# Design review: a helical minibinder for a clostridial PaaI family thioesterase

The site on this PaaI family thioesterase from Clostridia posed a problem of mixed chemistry. Along a helix and a neighboring strand, nonpolar side chains lay among glutamates, so a binder had to cover greasy surface without stranding charges away from water or a partner.

Target sequence: MKQELFEEIVNKSFNSPYHKLLKLELVELGKGMAVVEITVDESILNALGIAHGGATASLCDTAMGVAVRTVGALPTTVEMKVNYLAPGPIKERLRAVGKVIKEGKTIIVAEGEVYCKDRLIVKSLGTYFDLKK

Starting binder, 68 residues in three helices: GYIRYLESVAEELYRRGDERSDFIAWRFERSLREYRNAPGAERREAYEKMRREAEAQLRSARRTGYIQ

In silico complex, binder last:
């Protein structure tokens, strides 16, 4: 069962055209948690030459959504608030940690944090609807 | 060698028996399997891909305290 979940997340759910476009990498997976990484390249820069807020929001959404999958839900995003706290410089590796904080019957709440090295650069809260219920 | 080391890390991670260590071990084994299944003409590129993936997985495992 664990290997089947790993295969499903990595090969089917995580391997969408959008995840490939952003070159997202799933590096950790556990019950109620996931870690997703990206390297900031030219394709995701904003006008200031740092990671676009849409890209770091996508990283948060992915990490939280995968974390929700690990508790058995099939998530769709209902709402996500994102606070952009510091820049993600070009060529830096960004690490997003998604964690389930409330597992309701049909609504799951997760939080996301993006780090550059040890600096928190994005904080997020997301609400997910379980399509299987 | 390097591959034997990776195999021993994966075995140790499976021995822990929790989901996070199991996923890291699964990723090591998947990376090794993909390398071993690569056609001969692609083997050098496949080795470098496997090595990069394994190094990232080792860093993650060390950050979380699962290995030294």
């Amino acid at each position: 069962m664990k290997q089947e979940l790993f295969e499903e997340i990595v090969n089917k759910s995580f391997n969408s055209p959008y995840h490939k476009l952003l070159k997202l990498e799933l590096v950790e997976l556990g019950k109620g948690m996931a870690v997703v990484e990206i390297t900031v390249d030219e394709s995701i820069l904003n006008a200031l030459g740092i990671a676009h807020g849409g890209a770091t929001a996508s990283l948060c959404d992915t990490a939280m959504g995968v974390a929700v999958r690990t508790v058995g839900a099939l998530p769709t995003t209902v709402e996500m608030k994102v606070n952009y706290l510091a820049p993600g410089p070009i060529k830096e590796r960004l690490r997003a940690v998604g964690k389930v904080i409330k597992e309701g019957k049909t609504i799951i709440v997760a939080e996301g944090e993006v780090y550059c090295k040890d600096r928190l650069i994005v904080k997020s809260l997301g609400t997910y609807f379980d399509l299987k219920k | 060698g390097y591959i034997r080391y990776l195999e021993s890390v994966a075995e140790e991670l499976y021995r822990r028996g929790d989901e996070r260590s199991d996923f890291i071990a699964w990723r090591f084994e998947r990376s090794l399997r993909e390398y071993r299944n690569a056609p001969g003409a692609e083997r050098r590129e496949a080795y470098e891909k496997m090595r990069r993936e394994a190094e990232a997985q080792l860093r993650s495992a060390r950050r979380t305290g699962y290995i030294q």

All structures and outcomes here were computed, and none was measured. Each variant was built on the working design, the best one up to that point, and all substitutions were in the binder.

## 1. F23L/T64V

The F23L/T64V variant was predicted to be a weaker binder than the starting design. It replaced an aromatic ring on helix 2 with a smaller aliphatic group and removed a hydroxyl from helix 3. Neither sequence could be placed reliably on the target, so contacts offered no explanation. The starting sequence remained the working design.

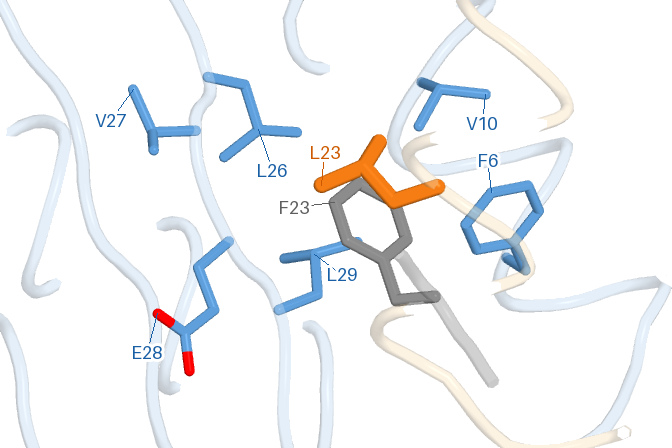
F23L near target Phe6, Val10 and Leu29, with the old side chain in gray, the new in orange and target residues in blue. Only one of the repeated predictions is pictured each time, with dashes for its possible hydrogen bonds; the text counts only contacts that most of the models share.

## 2. E19D/D22S/I24L/S60R

Carrying E19D/D22S/I24L/S60R, the modeled complex appeared more stable than that of the starting design, and a defined interface emerged. On binder helix 2, Asp19 hydrogen-bonded to the backbone of target Met1 and lay against Met1 and Gly30. Ser22 met target Phe6, while Leu24 only grazed Val27. From helix 3, Arg60 rested on target Val27 and formed a salt bridge with Glu37, although it also approached the like charge of target Arg93.

Removing a carboxylate beside a phenyl ring and offering a cation to a glutamate were both plausible gains, but neither was tested alone. All four substitutions entered the working design.

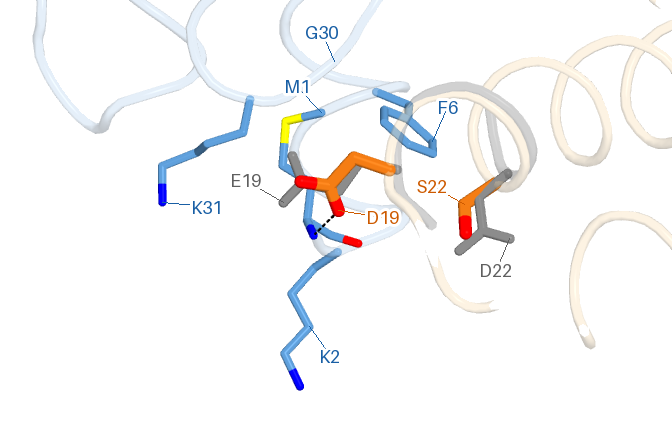
E19D and D22S with target Met1, Phe6 and Gly30.

## 3. D19E/L24I/R60S/T64R

Modeling suggested that, upon D19E/L24I/R60S/T64R, the binder lost affinity for the target. Three substitutions restored starting residues, removing the Asp19 that bonded to target Met1 and the Arg60 that paired with Glu37. The fourth put arginine where Thr64 had brushed target Glu28. The binding mode became uncertain again, suggesting that Ser22 could not hold it in this background, and the variant was dropped.

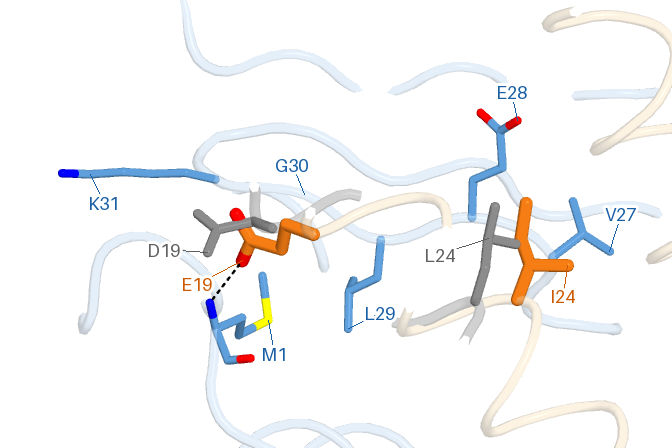
D19E and L24I with target Met1, Val27 and Gly30.

## 4. D19I/L24P/R27E

The D19I/L24P/R27E variant was predicted to bind far more weakly than the working design and had no dependable placement. Isoleucine could not reproduce the side-chain hydrogen bond from Asp19 to target Met1. Binder Arg27 had paired with target Glu25 and bonded to the Val27 backbone, so glutamate there risked repulsion. Proline, lacking a backbone NH, may also have distorted helix 2. None was kept.

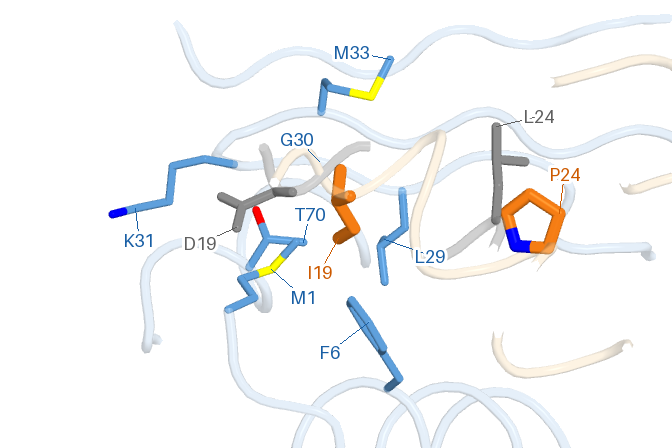
D19I and L24P, overlaid on the earlier design's pose, near target Met1, Gly30 and Met33.

## 5. F23E/T64N

With F23E/T64N, the computed complex appeared far less stable than that of the working design, and its geometry was unresolved. Binder Phe23 had nestled among target Phe6, Val10, Leu26, Glu28 and Leu29, spanning helix and strand. A carboxylate would be costly to bury in that largely nonpolar patch. This seemed a likelier cause than the change at Thr64, which hardly reached target Glu28, although the two were not separated. Both were discarded.

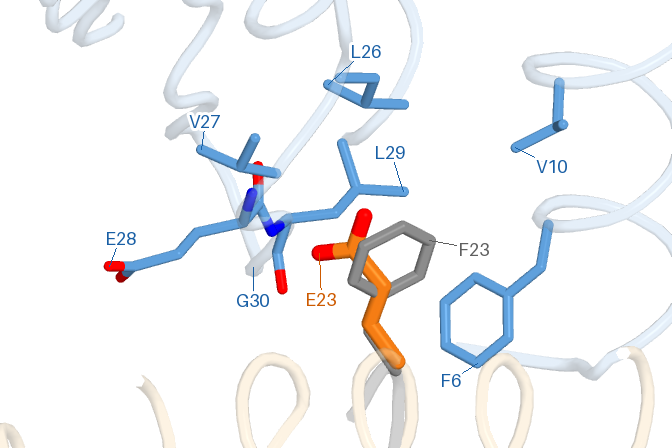
F23E, superposed on the earlier design's pose, among target Phe6, Val10, Leu26 and Leu29.

## 6. G1S/A25G/W26Y/T64H

Upon G1S/A25G/W26Y/T64H, the binder was predicted to gain affinity. Tyr26 did what tryptophan had done, lying along target Gln3, Phe6, Glu7 and Val10 and hydrogen-bonding to Glu7. His64 reached further than threonine, pressing against target Glu28 and forming a hydrogen bond with it. Binder Arg60 added a salt bridge to Glu28 and no longer sat close to target Arg93.

Binder positions 1 and 25 made no lasting target contact. Better pairing around Glu28 was a reasonable inference, though no single substitution could be credited. This became the working design.

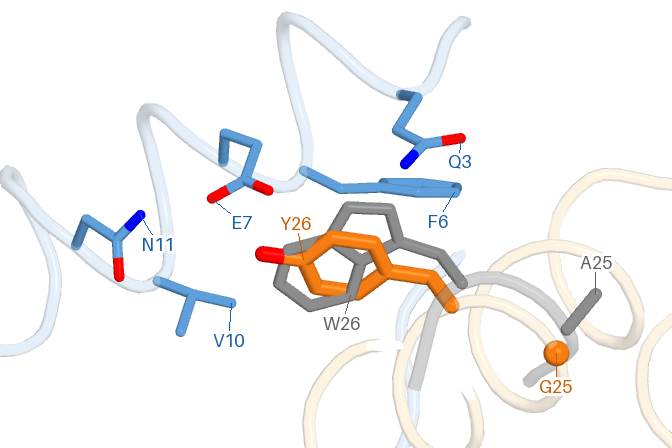
W26Y and A25G with target Gln3, Phe6, Glu7, Val10 and Asn11.

## 7. R27I/R33N/R60N

The R27I/R33N/R60N variant was a far weaker binder than the working design in the predictions, with no settled position on the target. Binder Arg27 had formed a salt bridge with target Glu25, Arg33 with Glu7, and Arg60 with Glu28 and Glu37. Removing so much positive charge opposite an acidic surface probably explained the drop, although the arginines need not have mattered equally. The working design stood.

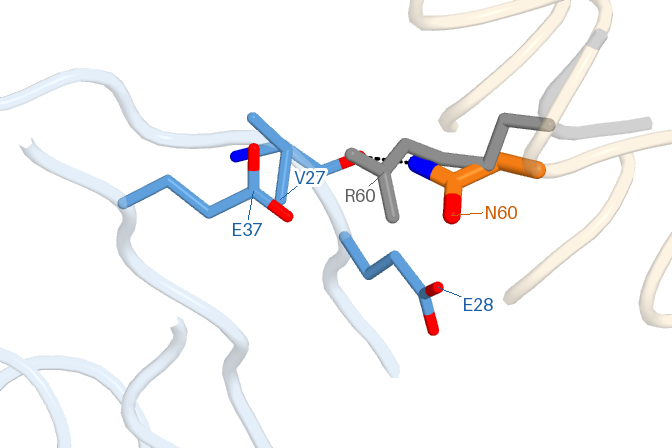
R60N with target Val27, Glu28 and Glu37.

## 8. F23L/R33L

Carrying F23L/R33L, the modeled complex appeared far less stable than that of the working design and lost its defined arrangement. Leucine kept position 23 nonpolar but lacked the broad ring that had reached from target Phe6 and Val10 to the Leu26–Leu29 stretch. At position 33 it could not pair with target Glu7. F23L had also featured in the setback of variant 1, which hinted that shape mattered as well as hydrophobicity, but it was never isolated. The pair was rejected.

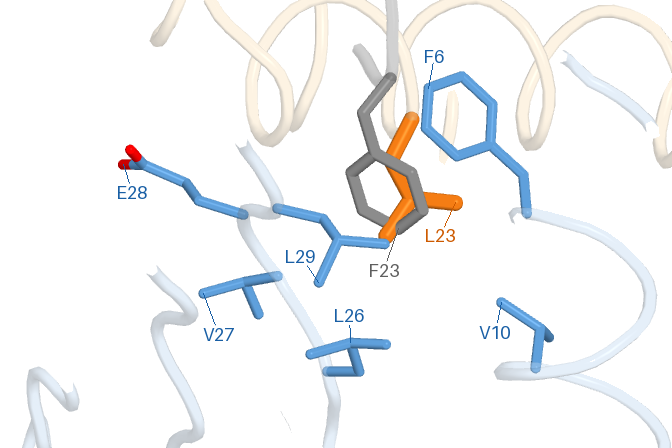
F23L, laid onto the earlier design's pose, beside target Phe6, Val10, Leu26 and Leu29.

## 9. D19E/F23M/R27K/R30I

Modeling suggested a large loss of affinity upon D19E/F23M/R27K/R30I, and gave no trustworthy binding mode. Glutamate lengthened the side chain beside target Met1, methionine replaced the rigid Phe23 ring with a flexible chain, and lysine kept the charge of Arg27 without its guanidinium group. Isoleucine could not supply the hydrogen bond that binder Arg30 had made to target Asn11 while lying over Val10. Several modest mismatches may have added up, and nothing was carried forward.

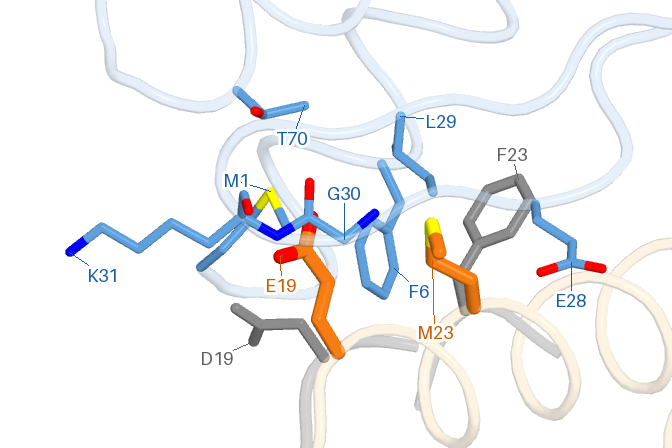
F23M and D19E, overlaid on the earlier design's pose, near target Met1, Phe6 and Leu29.

## 10. R27M/Y66W

The R27M/Y66W variant was predicted to be a stronger binder than the working design. Position 27 gave up its salt bridge to target Glu25 and its bond to the Val27 backbone, and methionine settled against Val10 instead. Binder Tyr26 gained a hydrogen bond to target Asn11. Against this, Phe23 lost touch with target Val27, and Arg60 left Glu28 and again neared target Arg93.

Loop position 66 had no persistent contact before or after. Nonpolar cover for Val10 may have outweighed the losses, and Arg27 was evidently dispensable here. Both substitutions were adopted.

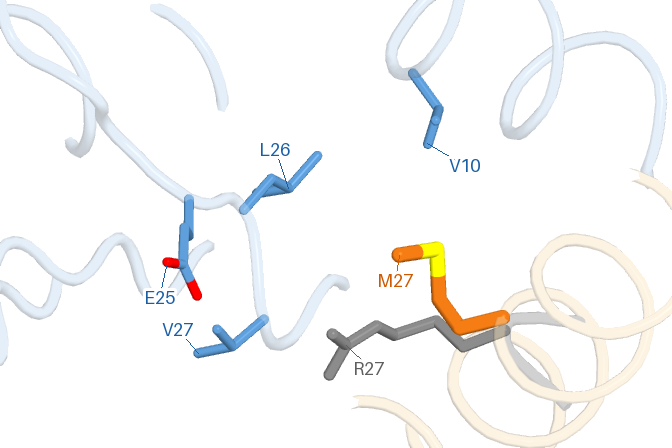
R27M with target Val10, Glu25, Leu26 and Val27.

## 11. L32I/Q57T

With L32I/Q57T, the computed complex appeared more stable than that of the working design. Both substitutions introduced beta-branched side chains, on helices 2 and 3 respectively. Neither position engaged the target steadily in either form, so the contacts did not explain the gain. The variant became the working design.

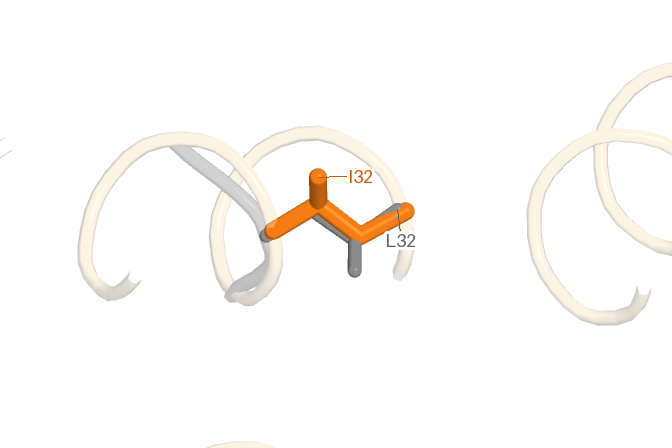
L32I, with no target residue near enough to draw.

## 12. F28I/K49R/L58I

Modeling suggested that, upon F28I/K49R/L58I, the binder gained affinity. Position 28 on helix 2 and positions 49 and 58 on helix 3 all lacked lasting target contacts. Elsewhere, binder Arg60 recovered its salt bridge with target Glu28 and cleared Arg93, and the contact of Met27 with target Val10 firmed up. Altered packing within the binder might have adjusted how its helices met the site. All three were retained.

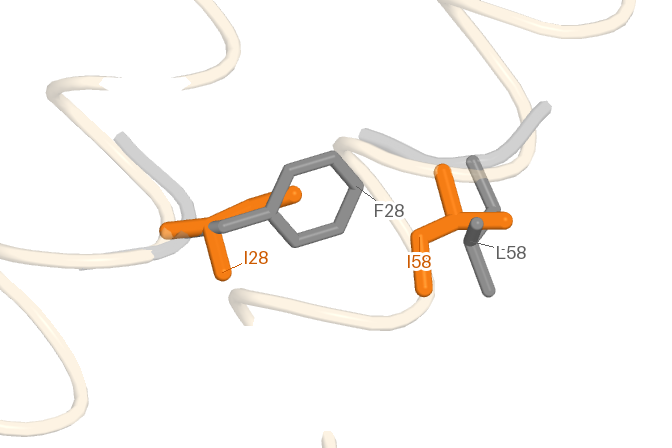
F28I and L58I, with no target residue within drawing range.

## 13. E11A/E12R/E48R

The E11A/E12R/E48R variant was about equal to the working design in predicted binding. These positions on helices 1 and 3 stayed out of the interface. Making the binder more positive overall brought no clear benefit, suggesting that charge counted mainly where it met a partner. The working design was left unchanged.

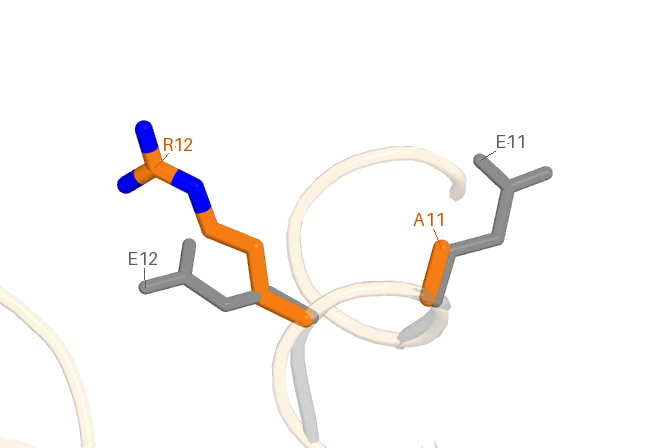
E11A and E12R, with no target residue close enough to show.

## 14. D19L/R20K/R30E/R60G

Carrying D19L/R20K/R30E/R60G, the modeled complex appeared far less stable than that of the working design, and the binder could not be positioned reliably. Leucine removed the group that bonded to target Met1, and lysine altered an arginine that had paired with target Glu28 and leaned on Met33. Glutamate reversed the charge beside target Val10 and Asn11, while glycine deleted the side chain bridging Glu28 and Glu37. Any of these could have contributed, and all were set aside.

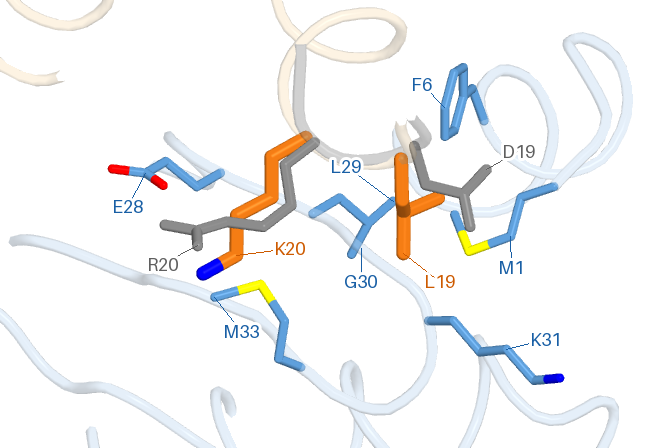
D19L and R20K, superposed on the earlier design's pose, near target Met1, Glu28 and Met33.

## 15. R20Y/L24E/Y26T

Upon R20Y/L24E/Y26T, predicted affinity fell sharply and no clear binding mode remained. Tyrosine could not replace the salt bridge from Arg20 to target Glu28, and Glu24 would bring an acid near target Val27, on an already acidic strand. Threonine was probably too short to cover target Phe6 and Val10 while reaching Glu7 and Asn11, as Tyr26 had. The effects could not be separated, and the variant was dropped.

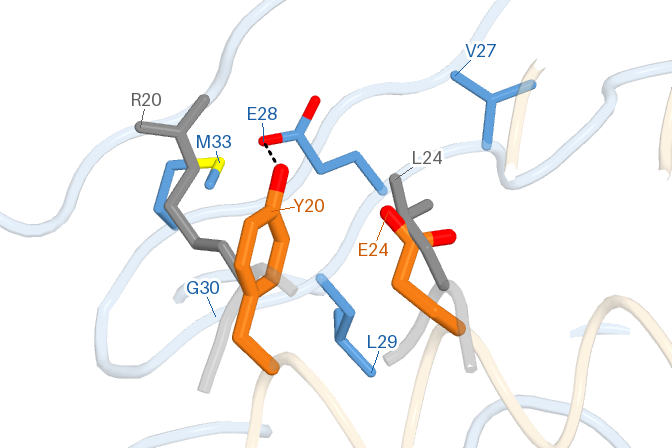
R20Y and L24E with target Val27, Glu28 and Met33.

## 16. E7R/V9A

The E7R/V9A variant was predicted to bind much like the working design. Binder positions 7 and 9, on helix 1, had no sustained contact with the target before or after, consistent with the neutral result. Neither substitution was adopted.

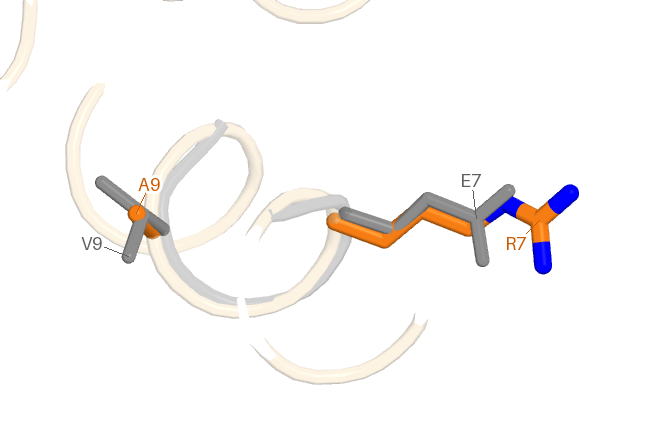
E7R and V9A, with no target residue near enough to appear.

## The final design and what the target favored

Variant 12 was the best overall, combining the substitutions of variants 2, 6, 10, 11 and 12. It was predicted to bind far better than the start, through a confidently modeled interface.

Final sequence: SYIRYLESVAEELYRRGDDRSSFLGYMIERSIREYRNAPGAERREAYERMRREAEATIRRARRHGWIQ

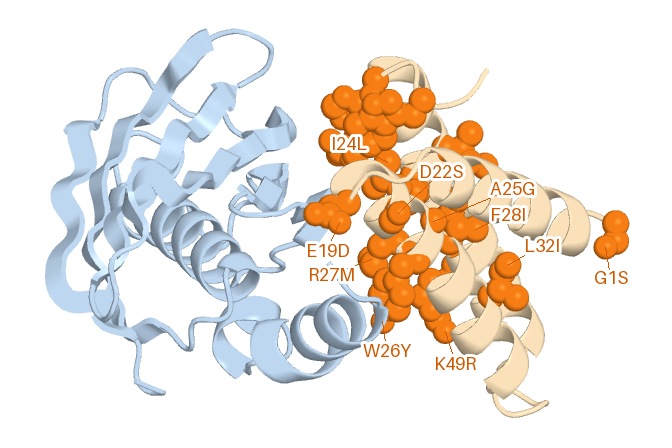
The final complex, with the target in pale blue, the binder in pale orange and side chains that differ from the start as orange spheres.

The predictions favored an aromatic center on binder helix 2: Phe23 in the nonpolar patch formed by target Phe6, Val10, Leu26 and Leu29, and a hydrogen-bonding ring at position 26, where tyrosine reached target Glu7 and Asn11. Beside them, the best design had small, neutral Ser22 against target Phe6 and nonpolar Met27 against Val10.

Around that center, the predictions favored well-placed polar partners: arginines at 20, 33 and 60 for target Glu28, Glu7 and Glu37, Arg30 for Asn11, His64 for Glu28, and a short aspartate at 19 for the Met1 backbone. They disfavored variants that replaced the central rings with nonaromatic residues, stripped several interface arginines, put proline in helix 2, or placed acids at 23, 24, 27 or 30. Extra positive charge away from the interface offered no clear gain. Because substitutions always came in groups, each of these single-position preferences remained an inference.